# Mutating a minibinder against a Pseudomonas RNase A-like domain

The target is an RNase A-like domain-containing protein from Pseudomonas, possibly represented here by just one domain.

Target sequence: MATEFAVPLSTASLYSAFRVSSVRAGRISIITSEKPLQASKKLGGGHTIFKHVGKDISYLTARFASKKVHVSSTFYDLEMAEWAVSQALQRNKLKVLMYSKARFVLRYEQYSFDTQLEKAIGWGVTRQDQSKIITMSKLTVTIKYAEYNRMPYYIVTAFPAL

Starting design, a 93-residue minibinder: NQLEEFVQRIDLIIKYLEYLKKKAKKSPKEKIYKEFQFDYANYLLSRVSDGLEYAKEELSKTKSKKEKKFYKEKIKELKILSEELKKFKKELQ

Folding the sequences together gives this model.
Amino acid sequence: MATEFAVPLSTASLYSAFRVSSVRAGRISIITSEKPLQASKKLGGGHTIFKHVGKDISYLTARFASKKVHVSSTFYDLEMAEWAVSQALQRNKLKVLMYSKARFVLRYEQYSFDTQLEKAIGWGVTRQDQSKIITMSKLTVTIKYAEYNRMPYYIVTAFPAL
Amino acid sequence: NQLEEFVQRIDLIIKYLEYLKKKAKKSPKEKIYKEFQFDYANYLLSRVSDGLEYAKEELSKTKSKKEKKFYKEKIKELKILSEELKKFKKELQ
Repeated sequence: MATEFAVPLSTASLYSAFRVSSVRAGRISIITSEKPLQASKKLGGGHTIFKHVGKDISYLTARFASKKVHVSSTFYDLEMAEWAVSQALQRNKLKVLMYSKARFVLRYEQYSFDTQLEKAIGWGVTRQDQSKIITMSKLTVTIKYAEYNRMPYYIVTAFPAL
Repeated sequence: NQLEEFVQRIDLIIKYLEYLKKKAKKSPKEKIYKEFQFDYANYLLSRVSDGLEYAKEELSKTKSKKEKKFYKEKIKELKILSEELKKFKKELQ
């Protein structure tokens, strides 16, 4: 429940114009990429690397002052983040393909899914108890269809989750 | 209005999910179709809940009688969509 309400509603028509133009350069399928975050970033994709990779406690707790989120988390480093997101995309490949094939209906909506992995991939803290470090092995990946450039989606964000 | 467009879009997506459900019954991939439909219905329920909270907050802030009527109507529509999504999920099980 970290998504701000106003973004999904206030940006419905803006997503159709703004996101399409910002990813026009992309031509890479990230479903099977070994480095999906870097591939998505080259296509103008989200902010995962900037916001959720290799961050320290100071950064994570500072997000509570500027954002309305209840959990602030980070992947340990870029290598782990790329592996975890690649695993999430591949384990959910059919669902991701179903989302992308339904572009006629779903192109203005994001798709978020969780994936539980077998080892720790990052850590975080909650707003309620910022002194308690929580090791995480689950991640949330959010993708959005990118009709322009013939790619099926880009990664809007990804983060370790509870 | 962005809230009206949102409501219309969610309604269209629900109709598409119902169509996909019928298609999945005849497919050897029925299980994965159901899993996607269940996941996406849950995502949409979260989005509808966000829309309800937004609409309720705007209703409490607005002074316009016309805008109050608009937000009350959208709240009713969003509640209907929420119930449709819950029913859809139940039917997948």

All structures and binding outcomes here come from computational prediction, not from measurement.

The binder rests two helices against the target. In helix 1, Ile13 and Tyr16 cover a patch formed by target Ala102, Val105 and Leu106, while Arg9 forms a salt bridge with target Glu109. In helix 2, Ile32, Tyr33, Phe36 and Tyr40 lie along target Leu94, Lys95, Met98, Tyr99, Leu106 and Tyr111. Binder Asp39 pairs with target Lys95, and binder Tyr43 and Arg47 both reach Glu109.

Each trial mutates the current lead, initially the starting design, and is judged against it.

## The Glu109 loop and nearby helical surfaces

Trial 1 makes p.Tyr43Glu in helix 2, and its predicted effect on binding is unfavorable. Tyr43 hydrogen-bonds to target Glu109 and the Gln110 backbone, and packs against Gln110. The variant has no reliable pose, but glutamate plausibly loses the ring's packing and brings a repelling charge toward Glu109. The lead stands.

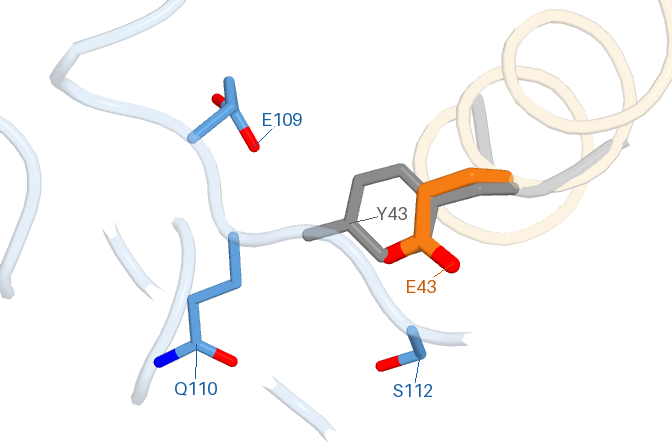
p.Tyr43Glu overlaid on the earlier pose near target Glu109, Gln110 and Ser112, with the old side chain gray, the new one orange and target residues blue. Here and below, any dashes link polar atoms that lie close in one sampled model; a bond that most other predictions lack is treated as absent in the text.

In trial 2, p.Leu12Tyr in helix 1 makes for an essentially unchanged binder in the prediction. Leucine only grazes target Val105, whereas tyrosine packs against it. The pose shifts and binder Asp39 gains a hydrogen bond to target Tyr111, yet these additions bring no clear benefit, and the mutation is not kept.

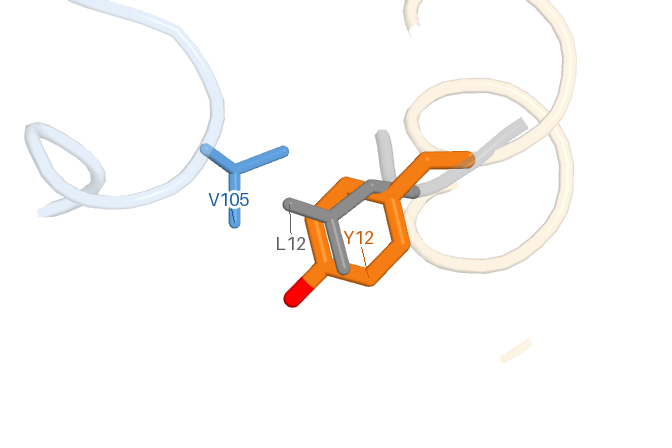
p.Leu12Tyr beside target Val105.

When trial 3 introduces p.Ile32Thr in helix 2, the predicted complex is much weaker, and the lead stays. Ile32 packs against target Leu94, Lys95 and Met98. Although the variant cannot be placed with confidence, the smaller, more polar threonine probably covers this greasy surface poorly.

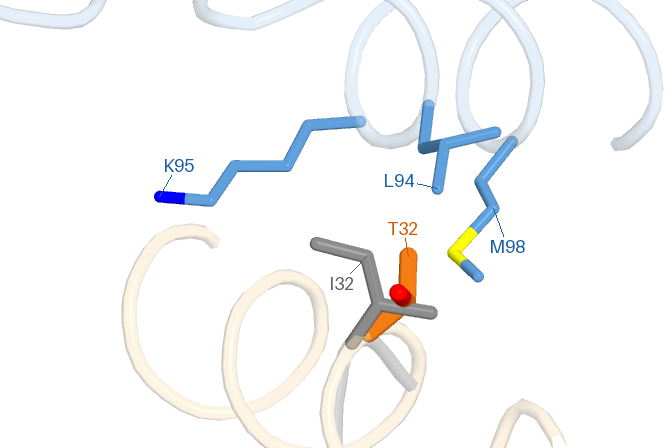
p.Ile32Thr overlaid on the earlier pose, with target Leu94, Lys95 and Met98.

For the trial 4 variant, p.Leu3Arg with p.Ile10Lys in helix 1, predicted binding deteriorates. Leu3 has no steady target contact and Ile10 only brushes target Glu109, so the old contacts explain little, and no dependable new pose emerges. The charges may disturb the binder's own packing. Both are dropped.

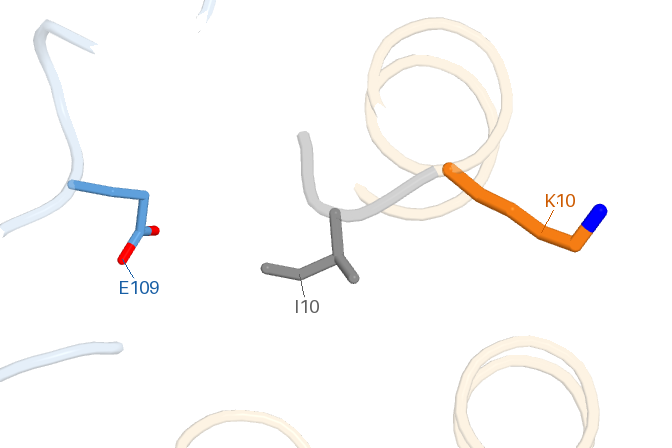
p.Ile10Lys overlaid on the earlier pose near target Glu109.

Trial 5 tests p.Phe6Trp in helix 1, with a computed effect on binding that is about null. Phenylalanine scarcely meets target Glu109, while tryptophan donates a hydrogen bond to it. However, the pose moves, and binder Tyr43 and Arg47 lose their hydrogen bond and salt bridge to that same glutamate. Gain and losses may cancel, and the lead is retained.

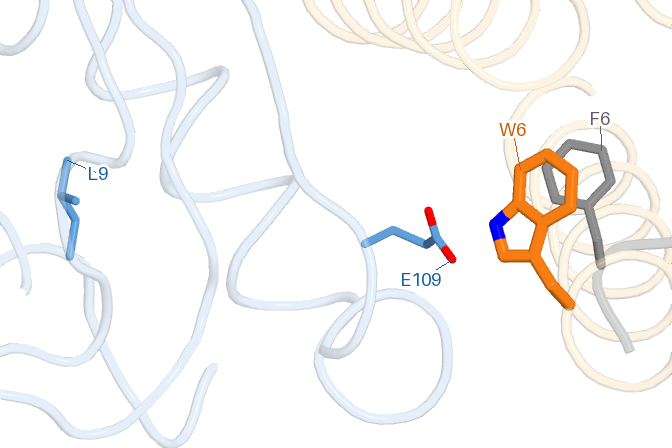
p.Phe6Trp with target Leu9 and Glu109.

## Around target Met98 and Tyr111

In trial 6, p.Lys29Ile makes for a better predicted binder and becomes the current lead. The lysine, in a binder loop, has no lasting target contact, and isoleucine lightly touches target Met98. Binder Tyr40 also gains packing on target Gln110, and binder Tyr43 on Glu109. So faint a new contact suggests that the benefit is partly indirect, through better seating of helix 2.

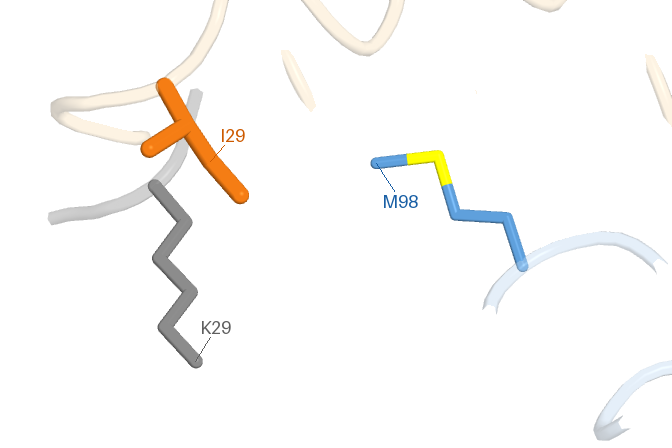
p.Lys29Ile beside target Met98.

When trial 7 introduces p.Tyr40Ile in helix 2, the modelled complex is much tighter, and this variant takes the lead. Tyrosine packs against target Leu106, Gln110 and Tyr111 and hydrogen-bonds to the Gln110 backbone. Isoleucine keeps only Leu106 and Tyr111. In the shifted pose, binder Lys23 meets target Leu9 and binder Asp39 packs against Tyr111, while binder Arg9 leaves target Tyr108. A compact hydrophobic side chain may let the helices settle in a way worth more than the lost hydrogen bond.

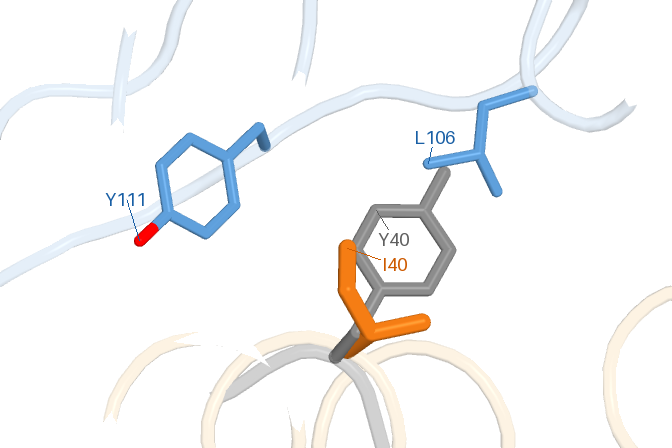
p.Tyr40Ile with target Leu106 and Tyr111, the old binder overlaid on the new pose.

For the p.Phe36Trp variant of trial 8, predicted binding deteriorates sharply, so it is discarded. In helix 2, Phe36 sits among target Lys95, Met98, Tyr99 and Tyr111. Tryptophan keeps these and adds Ala102, Leu106 and a hydrogen bond to the Lys95 backbone, while binder Ile29 reaches target Leu9. But binder Leu12 loses target Val105, and binder Tyr16 loses target Phe104. The larger ring may wedge helix 1 away.

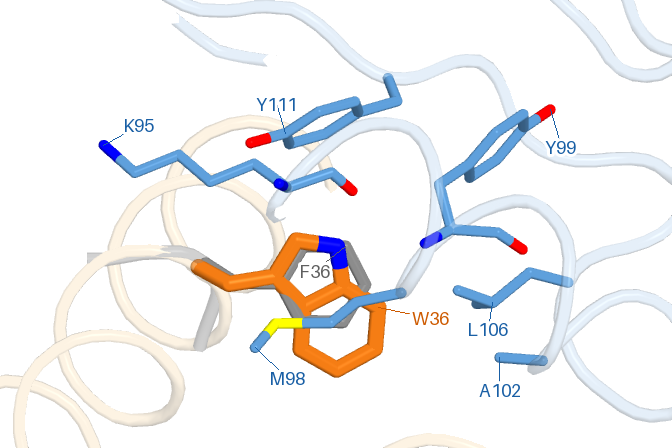
p.Phe36Trp among target Lys95, Met98, Tyr99, Ala102, Leu106 and Tyr111.

## Helix 1 and the target's Tyr99 pocket

Trial 9 makes p.Leu20Met in helix 1, and the predicted effect on binding is roughly null. Leucine packs against target Val7, whereas methionine finds no steady partner. The pose shifts, separating binder Lys23 from target Leu9 and breaking the salt bridge between binder Asp39 and target Lys95. These contacts appear dispensable here, and the lead is unchanged.

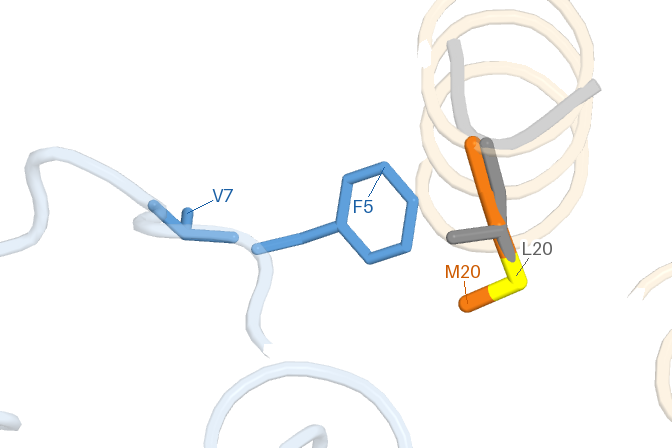
p.Leu20Met near target Phe5 and Val7.

In trial 10, p.Arg9Ala with p.Lys15Glu, both in helix 1, makes for a far worse predicted binder, without a trustworthy pose. Alanine cannot replace Arg9's salt bridge to target Glu109, while Lys15 has no regular target contact. The lost bridge is the likelier cause, though the mutations are not tested apart. Neither is kept.

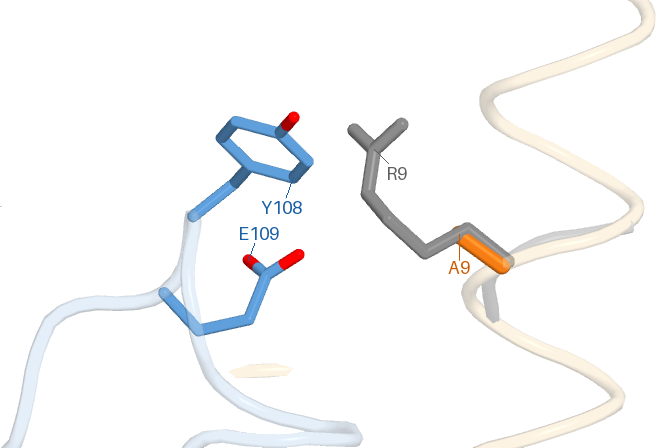
p.Arg9Ala overlaid on the earlier pose near target Tyr108 and Glu109.

When trial 11 introduces p.Phe36Met, the predicted complex is far weaker, and the lead holds. No convincing pose shows what replaces phenylalanine's packing on target Lys95, Met98, Tyr99 and Tyr111. With both flexible methionine and bulky tryptophan faring badly, this pocket seems to favor a flat ring of phenylalanine's size.

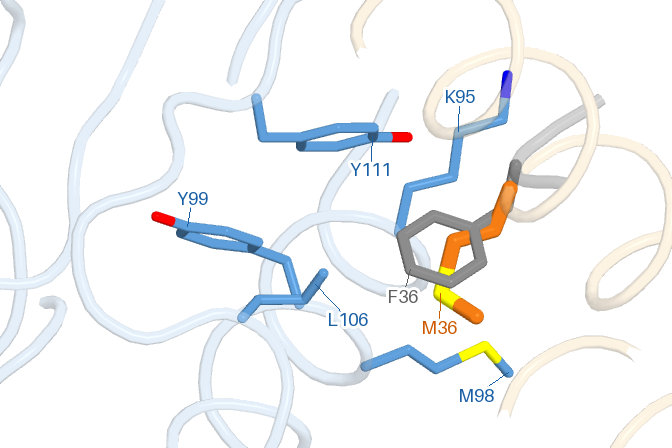
p.Phe36Met with target Lys95, Met98, Tyr99, Leu106 and Tyr111.

## The target's N-terminal loop, Val105 and Met98

For the trial 12 variant, p.Leu12Tyr with p.Lys23Trp in helix 1, predicted binding improves, making it the current lead. Tyr12 packs against target Phe5 and Val105, as leucine does in the preceding lead. Trp23 only skims target Leu9, which lysine packs against, and binder Tyr16 loses target Phe104. These contacts do not explain the gain. Tyr12 alone was neutral in trial 2, but on a different background, so neither mutation can claim the credit.

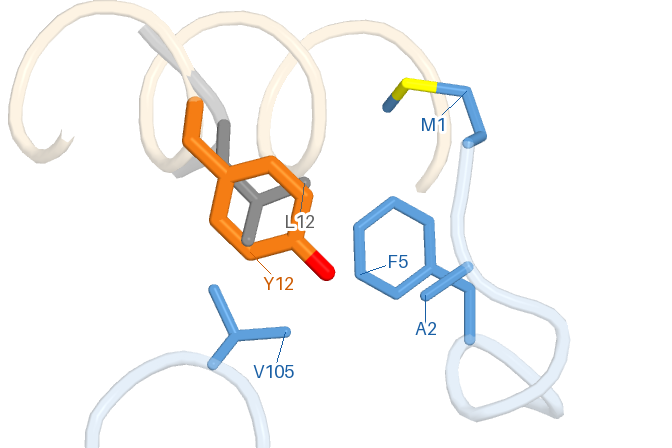
p.Leu12Tyr with target Met1, Ala2, Phe5 and Val105.

Trial 13 pairs p.Tyr16Met in helix 1 with p.Glu53Asp in helix 2, and the computed effect on binding is strongly unfavorable. Tyr16 spans target Phe5, Ala102 and Val105, but methionine holds only Val105. The shorter Asp53 loses glutamate's salt bridge to target Lys68. Binder Tyr12 also slips off Val105, although binder Glu35 gains packing on target Lys95. Lost ring coverage and lost reach could each contribute, and both mutations are dropped.

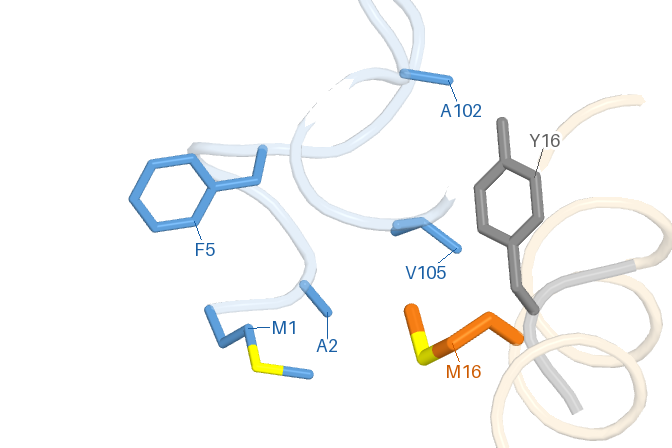
p.Tyr16Met with target Met1, Ala2, Phe5, Ala102 and Val105.

In trial 14, p.Tyr33Asn in helix 2 makes for a much worse binder by prediction and is set aside. Tyr33 packs against target Met98. The variant's placement is uncertain, but a short polar amide is unlikely to cover methionine as a broad ring does.

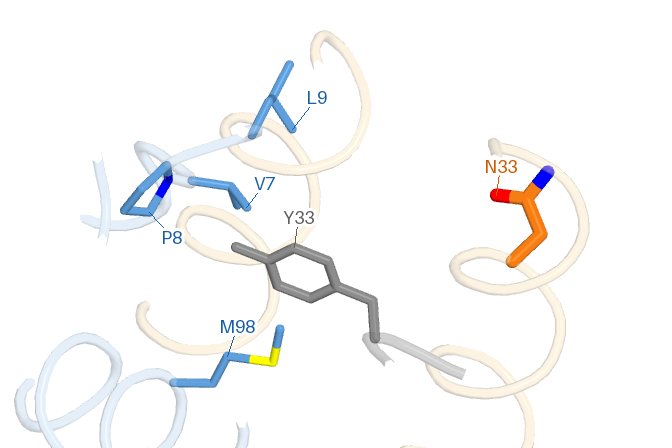
p.Tyr33Asn overlaid on the earlier pose, with target Val7, Pro8, Leu9 and Met98.

When trial 15 introduces p.Tyr12Ser and p.Tyr19Lys in helix 1, the modelled complex is hardly different in strength. Both tyrosines pack against target Phe5, and Tyr12 also against Val105. Ser12 merely grazes Val105, and Lys19 has no stable contact. These rings therefore seem to contribute little directly. The lead remains.

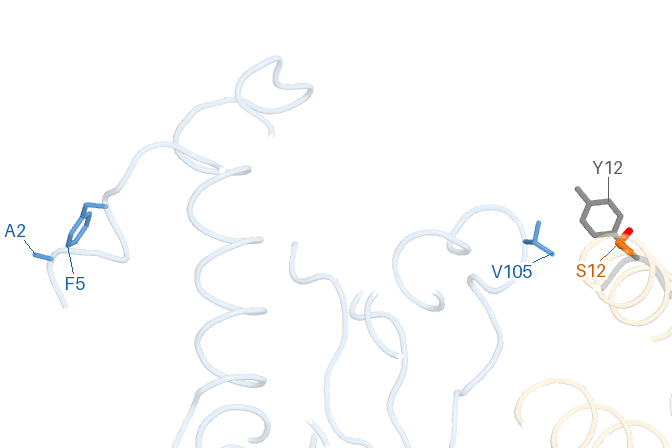
p.Tyr12Ser near target Ala2, Phe5 and Val105.

For the trial 16 variant, p.Tyr19Lys with p.Tyr33Met, predicted binding deteriorates, and neither is carried forward. Lys19 again gives up target Phe5. Met33 preserves packing on target Met98, and binder Glu35 gains packing on target Lys95. Because Lys19 was tolerated in trial 15, suspicion falls on Met33, which may touch the same partner without matching tyrosine's fit.

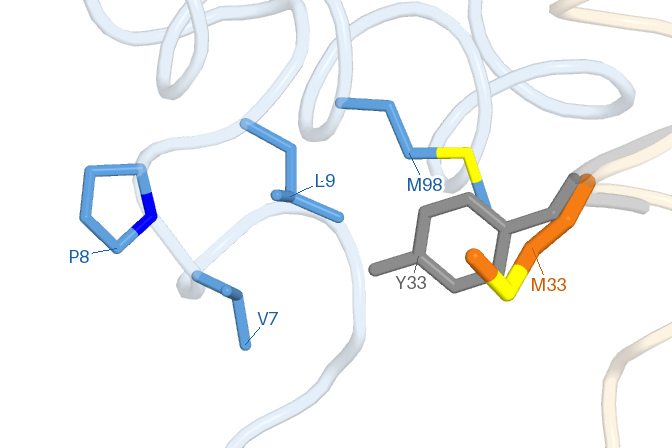
p.Tyr33Met with target Val7, Pro8, Leu9 and Met98.

Trial 17 combines p.Tyr12Phe and p.Tyr33Phe, and their predicted effect on binding is strongly unfavorable, leaving the lead in place. Each removes only a hydroxyl. Phe12 keeps target Val105 but loses Phe5, Phe33 keeps target Met98 and adds Leu9, and binder Ile29 picks up target Thr11. The contacts do not account for so large a drop. Position 12's tolerance of serine points tentatively to Tyr33's hydroxyl, though no hydrogen bond from it to the target is seen.

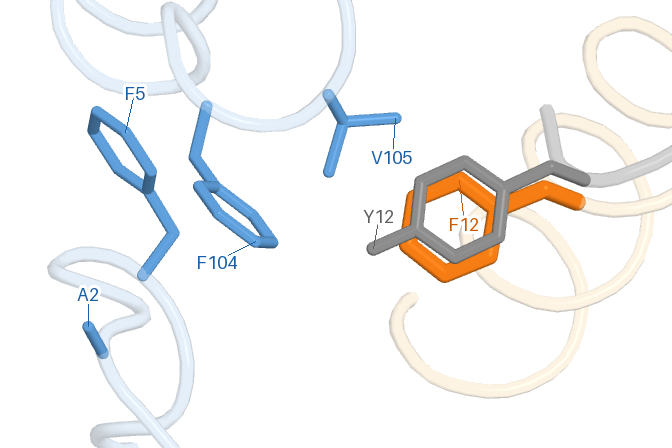
p.Tyr12Phe with target Ala2, Phe5, Phe104 and Val105.

## What the target wants

The best design overall comes from trial 12 and carries p.Leu12Tyr, p.Lys23Trp, p.Lys29Ile and p.Tyr40Ile. It is predicted to bind far better than the starting design, and its interface is modelled with confidence.

Final sequence: NQLEEFVQRIDYIIKYLEYLKKWAKKSPIEKIYKEFQFDIANYLLSRVSDGLEYAKEELSKTKSKKEKKFYKEKIKELKILSEELKKFKKELQ

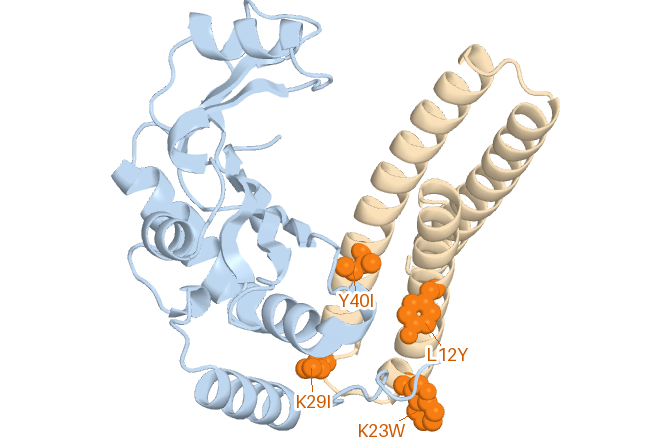
The final complex, with the target pale blue, the binder pale orange and side chains that differ from the start as orange spheres.

The predictions favor a closely fitted hydrophobic face on binder helix 2: Ile32 against target Leu94, Lys95 and Met98, Tyr33 on Met98, Phe36 in the pocket beside target Tyr99, and compact Ile40 on target Tyr111. Isoleucine is also preferred to lysine at binder position 29.

Around target Glu109, they favor hydrogen-bond donors and positive charge, supplied by binder Tyr43, Arg9 and Arg47. Binder Tyr16 over target Phe5, Ala102 and Val105, and binder Glu53 reaching target Lys68, look worth keeping, although the evidence for these and for Arg9 comes from paired mutations. Binder positions 12, 19 and 20 appear more forgiving.

The predictions disfavor an acid at binder position 43, small polar residues at 32 or 33, and a bulkier or more flexible side chain at 36. Every variant replacing Tyr33 also fares worse. Extra contacts alone are a poor guide, since a side chain that touches more of the target can cost its neighbors their fit.